Side-chain replacements in a minibinder against inosine-5'-monophosphate dehydrogenase

Target sequence, from the inosine-5'-monophosphate dehydrogenase of Euryarchaeota: MLVQEAMTKNPVVCTAETPLRQVVALFRKHHIGGLPVLEGKELVGIVTESDLITLLKTERISDDLWLPSPFEVIEVPIREYINWEKTKHALTNIGDMPAKKIMTHRVVTATEDMSVEAAASLMLKEGIARLPVMRGKTIVGIITRADIINAIGAAYSGNGEAEE

Starting binder, 85 residues: DSPMQRIYLFLKNDVGMTDDEFDSFMLYFFFETSAEFHGEDGKNDDPIDLESDEFRSFVFDFAGEYGLTEDQSRRFLELIRNFAQ

Predicted starting complex, target first:
Amino acid sequence: MLVQEAMTKNPVVCTAETPLRQVVALFRKHHIGGLPVLEGKELVGIVTESDLITLLKTERISDDLWLPSPFEVIEVPIREYINWEKTKHALTNIGDMPAKKIMTHRVVTATEDMSVEAAASLMLKEGIARLPVMRGKTIVGIITRADIINAIGAAYSGNGEAEE
Amino acid sequence: DSPMQRIYLFLKNDVGMTDDEFDSFMLYFFFETSAEFHGEDGKNDDPIDLESDEFRSFVFDFAGEYGLTEDQSRRFLELIRNFAQ
């Protein structure tokens, strides 16, 4: 079985300048965990849910994210103003950050005519869950571990009918 | 225990999230809270009223998408309110 038979065609992509708030929205909207990053037609990186989670843990954003106290009143505005401004600033800074800031630059890819077994072996070797599928320099698909598992499951059904 | 540690232990032990599920849950909770209450570009400066019915409804809707029960969603809301203190 070839990668082109199991891959998702016309994958959702983003650009190097796509802000991370939009990357997160695309992950949620399309139920995906990674986006190929393009400059024009050229694949220049991949940004994943794991990259964002690592950023949150590294930037200590969760320690800096807190909501205004329900007992916040005007007579203590300096303390709460400083904490609120810092929290909002941290959220805004991360969300405004472009994909290129955190993306993986060296992207391991597959070809359409690669076997799904070779693609799975490559994912295992590199410790990654997905490969952009290239035809020359043009992205034509993306293949995930789930895609390979589903394709193998279909082959073992013996009649080509498969369910997730 | 940090406030985030208390949230982590609740989601892990009472809700049964894996570490990966916890990380994804908190990632989307932070960004969706910001989109709902700070605007999609983050420019709304109004304070979030943690005690409002609007905030409660948002938290329950969000937690419900992840399969939390009504009691679990109430507990999560309480932990978020204490985190902000």
């Amino acid at each position: 079985m070839l990668v082109q038979e199991a891959m998702t065609k016309n994958p959702v992509v983003c650009t190097a300048e796509t802000p991370l708030r939009q990357v997160v929205a695309l992950f949620r909207k399309h139920h995906i965990g990674g986006l190929p990053v393009l400059e024009g037609k050229e694949l220049v990186g991949i940004v994943t849910e794991s990259d964002l989670i690592t950023l949150l843990k590294t930037e200590r954003i969760s320690d800096d994210l807190w909501l205004p106290s329900p007992f916040e009143v005007i007579e203590v505005p300096i303390r709460e103003y400083i904490n609120w401004e810092k929290t909002k600033h941290a959220l805004t800074n991360i969300g405004d950050m472009p994909a290129k800031k955190i993306m993986t630059h060296r992207v391991v890819t597959a070809t359409e005519d690669m076997s799904v077994e070779a693609a799975a072996s490559l994912m295992l070797k590199e410790g990654i869950a997905r490969l952009p599928v290239m035809r020359g320099k043009t992205i034509v698909g993306i293949i995930t571990r789930a895609d390979i598992i589903n394709a193998i499951g279909a082959a073992y059904s013996g009649n080509g009918e498969a369910e997730e | 225990d940090s406030p985030m540690q208390r949230i982590y232990l609740f989601l892990k032990n009472d809700v049964g999230m894996t570490d990966d599920e916890f990380d994804s849950f908190m990632l989307y909770f932070f960004f969706e809270t910001s989109a709902e209450f700070h605007g999609e570009d983050g420019k709304n400066d109004d304070p979030i009223d943690l005690e409002s019915d609007e905030f409660r409804s948002f938290v329950f809707d969000f937690a419900g998408e992840y399969g939390l029960t009504e009691d679990q969603s109430r507990r999560f809301l309480e932990l978020i309110r204490n985190f902000a203190q």

The site on the target is mostly helical, with nonpolar residues such as Val24, Leu52, Ile53, Leu56 and Leu91 lying among the charged Arg21, Arg28, Glu49, Lys57 and Lys88. The starting binder meets it mainly through helix 2, with further contacts from the following loop and helix 3. All structures and outcomes here come from computed predictions, with no affinity measured. Each step modifies the incumbent, meaning the best design so far, and is judged against it. Replacements are always in the binder.

Step 1. What does Asp46Ser, in a loop, do to the design?

Prediction: The replacement is predicted to be harmless. Neither aspartate nor serine keeps in contact with the target, so the lost charge probably matters little. A tie leaves the starting design as the incumbent.

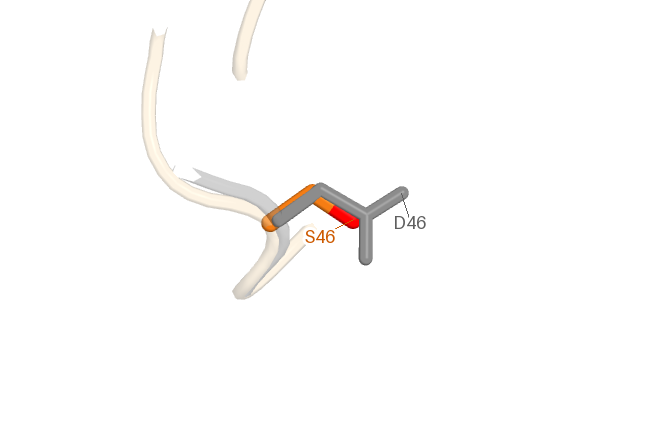
Asp46Ser is shown with the old side chain gray and the new one orange; target residues, blue in close-ups, are too distant to appear here. In every panel, a dashed line is a polar contact in that particular model; the discussion ignores those that don't recur across predictions.

Step 2. How does Tyr28Lys, in helix 2, fare?

Prediction: This variant is expected to be a far weaker binder. The tyrosine lies against target Val24, Phe27, Arg28 and Glu49 and forms a hydrogen bond to that glutamate. With lysine, the binder cannot be placed reliably. A possible charge pair with target Glu49 seems a poor substitute for the ring's broad packing.

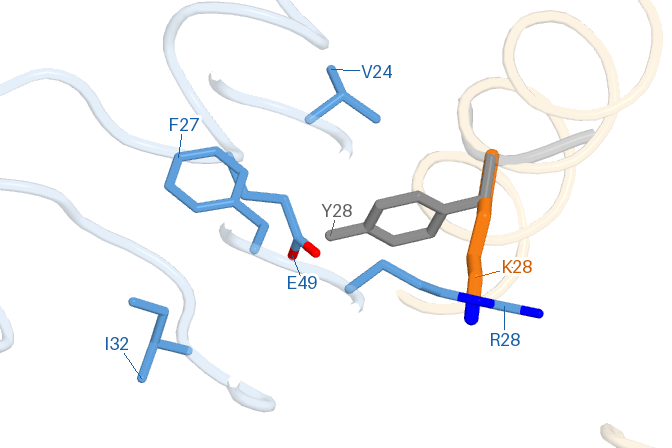
Tyr28Lys is shown with target Val24, Phe27, Arg28 and Glu49.

Step 3. What follows from Phe31Lys, a turn further along helix 2?

Prediction: The predicted effect is strongly negative. Phenylalanine rests on target Arg21 and Val24, whereas the lysine variant has no dependable binding pose. A positive charge is probably unwelcome between an arginine and a nonpolar valine.

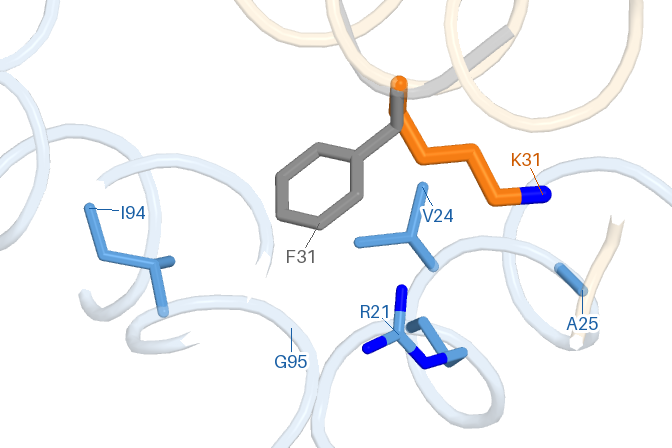
Phe31Lys appears among target Arg21, Val24, Ala25, Ile94 and Gly95.

Step 4. What happens with Phe31Pro/Ala84Met, in helices 2 and 4?

Prediction: The pair is predicted to be very harmful, and the arrangement of the complex becomes uncertain. Proline removes the ring that meets target Arg21 and Val24, and it tends to disrupt helices. Binder Ala84 has no lasting target contact, which makes proline the likelier cause, although this step does not separate the two.

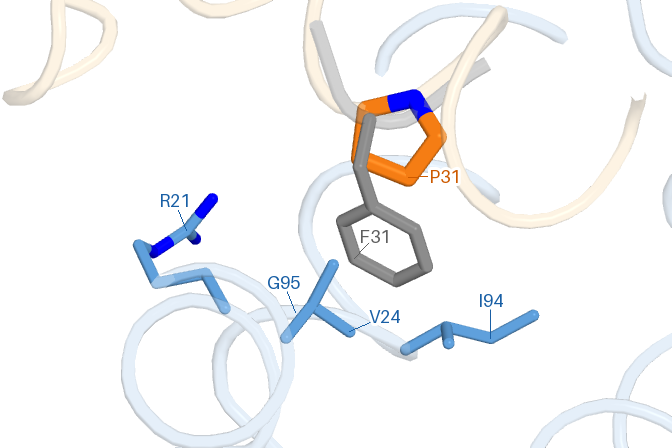
Phe31Pro is drawn beside target Arg21, Val24, Ile94 and Gly95.

Step 5. How does Asp23Leu/Ile48Phe compare with the incumbent?

Prediction: The predicted effect is neutral, and neither replacement is kept. In helix 2, Asp23 touches target Ile53 and forms a salt bridge with Lys57; leucine instead leans on target Lys57 and Leu67. Binder Asp20 takes over the aspartate's contacts, which may cushion the change. In the loop, Ile48 touches target Trp84, but phenylalanine finds no consistent partner.

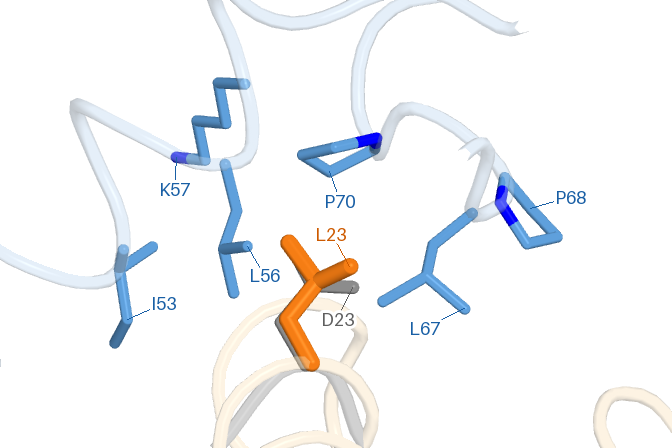
Asp23Leu is shown near target Ile53, Leu56, Lys57 and Leu67.

Step 6. What is the effect of Met4Phe, in helix 1?

Prediction: Binding is expected to stay about the same. Methionine makes no sustained contact, while phenylalanine reaches target Ile78 and Arg79. Other contacts shift, including the loss of a backbone hydrogen bond between binder Asn44 and target Lys88, so gains and losses may cancel. The incumbent stays.

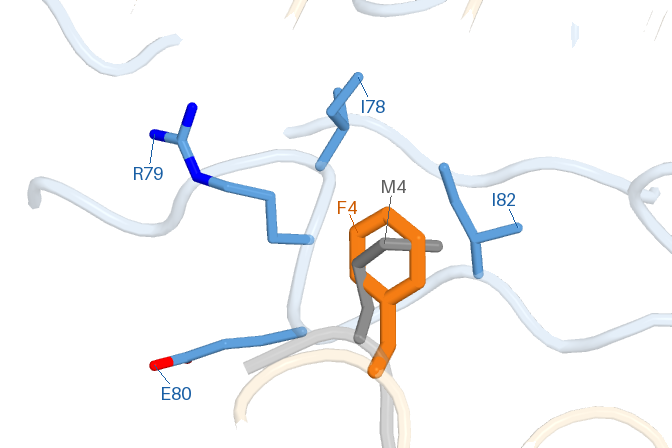
Met4Phe appears with target Ile78, Arg79, Glu80 and Ile82.

Step 7. How does the design respond to Asp23Glu/Phe31Ser, both in helix 2?

Prediction: A much weaker binder is expected, with no trustworthy pose to inspect. Glutamate retains the charge that pairs with target Lys57, but the small, polar serine offers little of the surface that phenylalanine presents to target Arg21 and Val24. Serine is the more plausible cause, though it is not tested alone.

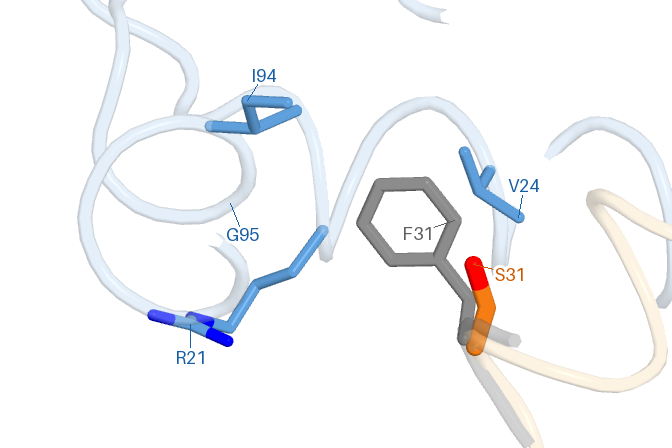
Phe31Ser is shown with target Arg21, Val24, Ile94 and Gly95.

Step 8. What comes of Ser24Leu/Glu65Asp, in helices 2 and 3?

Prediction: The predicted effect is positive, and this variant becomes the incumbent. Serine's hydrogen bond to target Glu49 gives way to leucine packing against Glu49, Leu52 and Ile53, plausibly covering nonpolar surface that serine cannot reach. Binder Asp65 preserves the salt bridge to target Arg28. The pose also shifts, with binder Asp20 replacing Asp23 as the partner of target Ile53 and Lys57. This step alone cannot divide the credit.

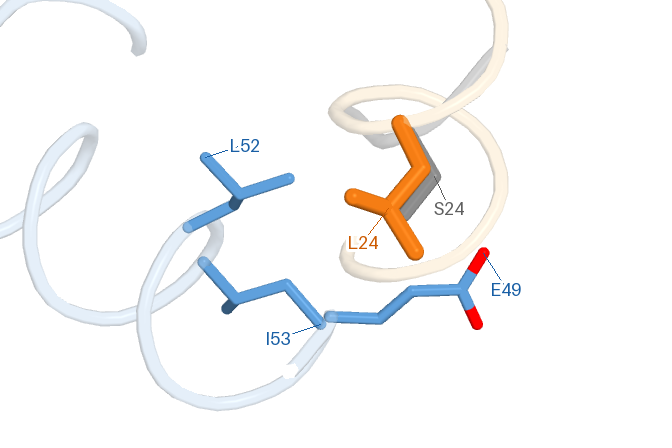
Ser24Leu is drawn with target Glu49, Leu52 and Ile53.

Step 9. What does Ser2Asn/Met4Leu do at the binder's amino terminus?

Prediction: The pair is predicted to be harmless, and is not carried forward. Asparagine loses serine's contact with target Glu80. Leucine keeps the contact that methionine now makes with target Trp66 and adds Ile82. This end of the binder appears tolerant of modest changes.

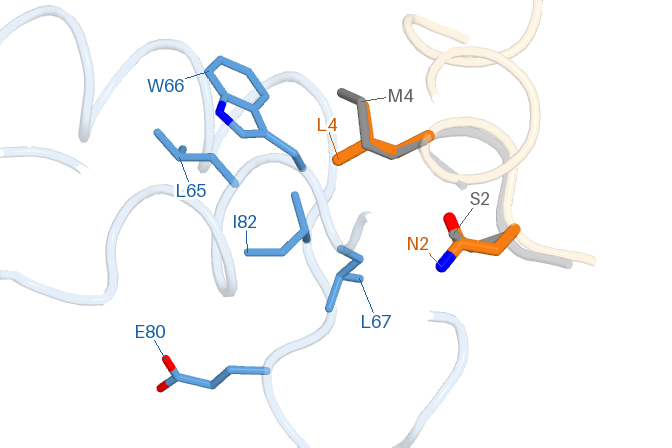
Ser2Asn/Met4Leu appears with target Leu65, Trp66, Leu67, Glu80 and Ile82.

Step 10. What if Asp65Glu restores the original residue in helix 3?

Prediction: Essentially no change in binding is predicted, so Asp65 stays. Either acid forms the salt bridge with target Arg28. Because this variant differs from the start only by binder Leu24, it points to the leucine as the source of the gain in step 8.

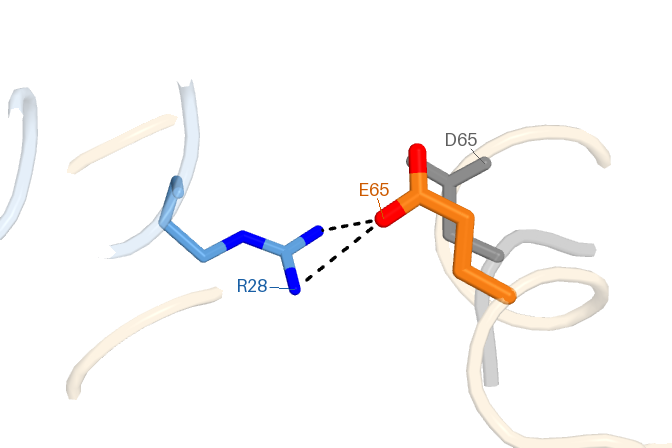
Asp65Glu is shown beside target Arg28.

Step 11. How does Asp23Leu/Phe31Met, in helix 2, turn out?

Prediction: It is expected to be a stronger binder, and both replacements join the incumbent. Asp23, which now touches target Leu56 and hydrogen-bonds to Ser62 and Trp66, yields to a leucine lying against target Lys57 and Leu67. Phe31 reaches target Arg21, Val24, Leu91, Ile94 and Gly95, of which methionine retains Val24 and Ile94. These contacts do not readily explain the gain. A flexible nonpolar chain may fit more comfortably than a ring, but neither replacement is isolated.

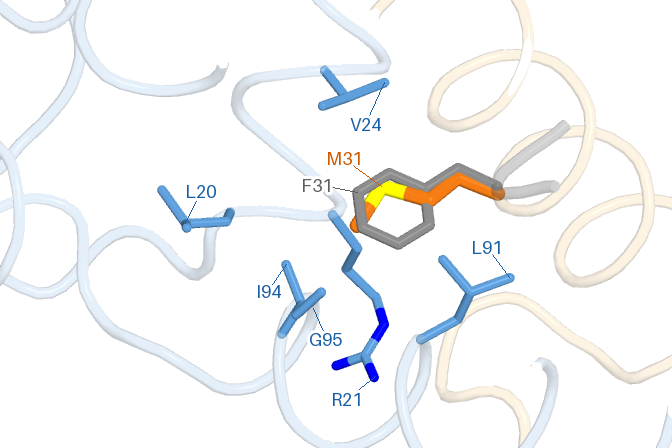
Phe31Met is drawn among target Arg21, Val24, Leu91 and Ile94.

Step 12. What does Ala84Met do on its own, at the end of helix 4?

Prediction: It is predicted to be helpful and is carried forward. Alanine now touches target Trp84, and the longer methionine probably covers more of that ring. Binder Met31 also picks up target Arg21 and Leu91. The result supports blaming proline in step 4, although the surrounding design has changed.

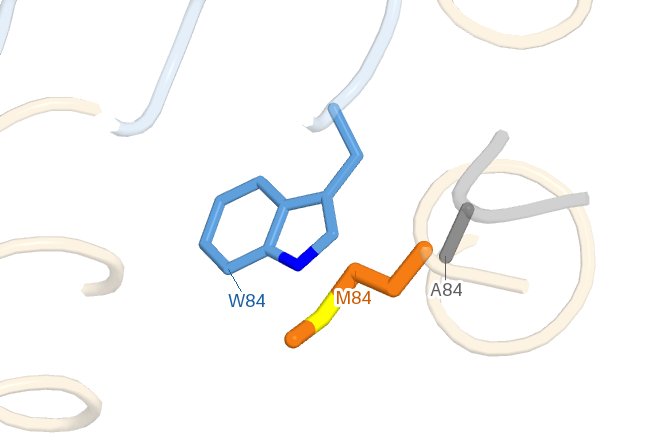
Ala84Met appears next to target Trp84.

Step 13. What is the outcome of Leu24Ser/Glu32Met, in helix 2?

Prediction: The predicted effect is large and negative. Serine holds none of leucine's contacts with target Glu49, Leu52 and Ile53. Methionine still touches target Arg28 but cannot reproduce glutamate's salt bridge. Both the lost packing and the lost charge pair may contribute.

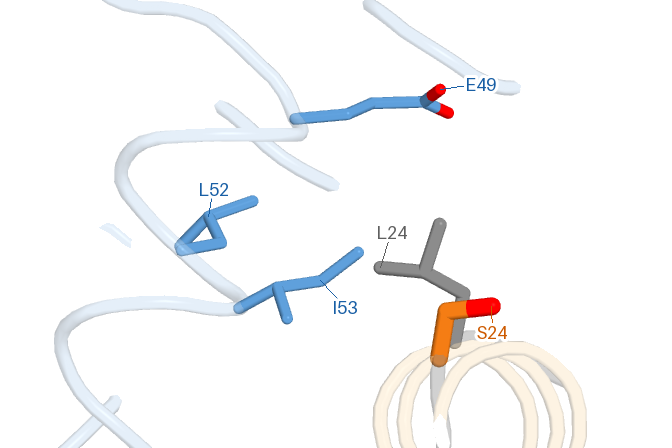
Leu24Ser is shown with target Glu49, Leu52 and Ile53.

Step 14. How does Gln5Phe/Leu23Phe, in helices 1 and 2, perform?

Prediction: This variant is expected to be a weaker binder. Gln5 only grazes target Pro77 and Ile78, and Phe5 has no regular partner. Phe23 keeps leucine's contacts with target Lys57 and Leu67 and adds Pro68. The contacts leave the decline unexplained; an exposed ring at position 5 or crowding at 23 is possible.

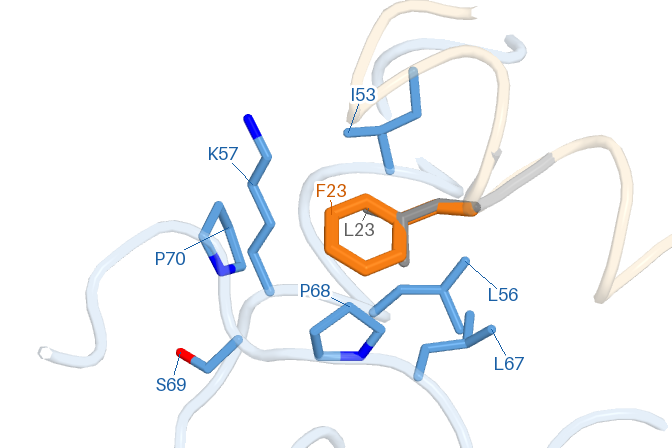
Leu23Phe is drawn near target Lys57, Leu67 and Pro68.

Step 15. What does Met31Arg do in helix 2?

Prediction: The replacement is predicted to be harmful. Methionine sits among target Arg21, Val24, Leu91 and Ile94, while arginine keeps only Val24. As with lysine earlier, a positive charge seems ill suited to this largely nonpolar patch.

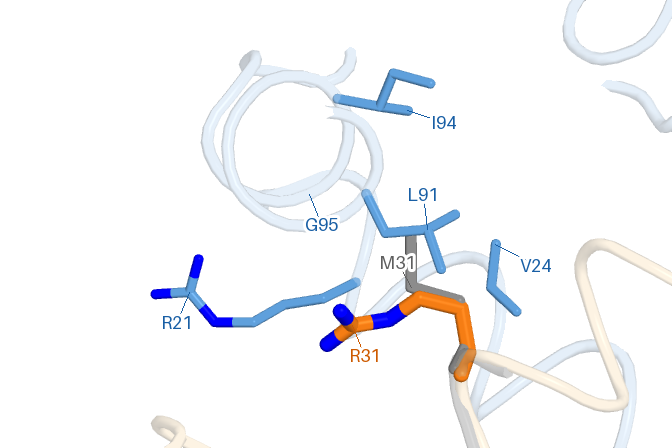
Met31Arg appears among target Arg21, Val24, Leu91 and Ile94.

Step 16. What follows from Gln5Tyr, in helix 1?

Prediction: The predicted effect is negligible, and glutamine stays. Tyrosine exchanges a glancing approach to target Pro77 and Ile78 for contact with Glu75. An aromatic ring is therefore tolerated here, which hints, without proving it, that binder Phe23 is the liability in step 14.

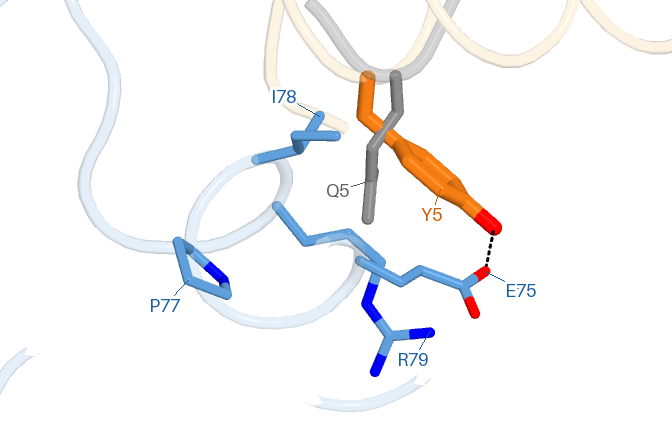
Gln5Tyr is shown with target Glu75, Pro77, Ile78 and Arg79.

Step 17. How does Tyr28Arg/Phe83Ala, in helices 2 and 4, fare?

Prediction: A far weaker binder is expected. Arginine keeps target Val24 and forms a salt bridge with Glu49, but loses tyrosine's packing against target Arg28. Binder Phe83 lies on target Asn83, Trp84 and Thr87, whereas alanine scarcely reaches Trp84. The new charge pair apparently cannot offset the removal of two rings, whose separate costs are unknown.

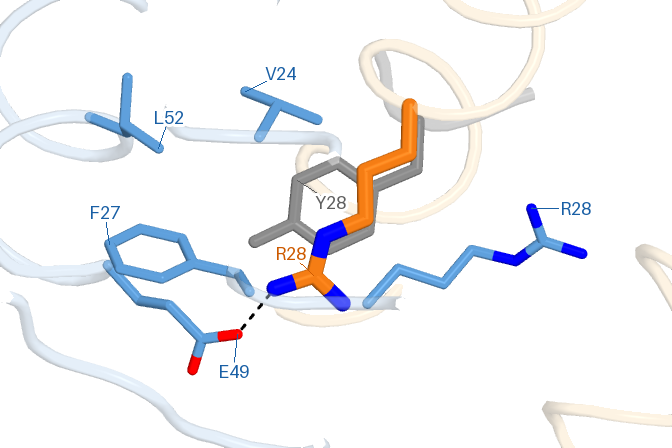
Tyr28Arg is drawn with target Val24, Phe27, Arg28, Glu49 and Leu52.

The best design overall is the incumbent from step 12, carrying Asp23Leu/Ser24Leu/Phe31Met/Glu65Asp/Ala84Met. It is expected to be a far stronger binder than the start.

Its sequence: DSPMQRIYLFLKNDVGMTDDEFLLFMLYFFMETSAEFHGEDGKNDDPIDLESDEFRSFVFDFAGDYGLTEDQSRRFLELIRNFMQ

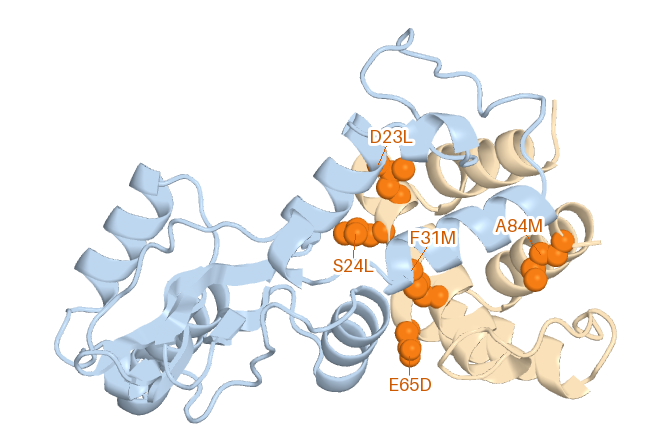
The whole final complex is shown with the target pale blue, the binder pale orange and the side chains that differ from the start as orange spheres.

Against this target, the predictions favor a binder whose helix 2 presents a broad, mostly nonpolar face. Leucine at position 24 covers target Leu52 and Ile53. Tyrosine at 28 combines ring packing with a hydrogen bond to target Glu49. Position 31 suits a sizeable nonpolar side chain facing target Val24 and Ile94, with methionine favored when introduced together with Leu23. Binder Leu27 and Phe30 extend this face, though neither is varied. On helix 4, methionine is favored over alanine at 84, where it joins binder Phe83 against target Trp84.

Around this core, the favored design pairs binder Asp20 with target Lys57, binder Asp45 with target Lys88, and binder Glu32 and either acid at 65 with target Arg28. The replacements tried at positions 2, 4, 5 and 46 offer no predicted gain. The predictions argue most directly against lysine at 28 and a positive charge at 31. On the evidence of paired replacements, they also disfavor proline or serine at 31, arginine at 28 with alanine at 83, phenylalanine at both 5 and 23, and giving up Leu24 together with the Glu32 salt bridge.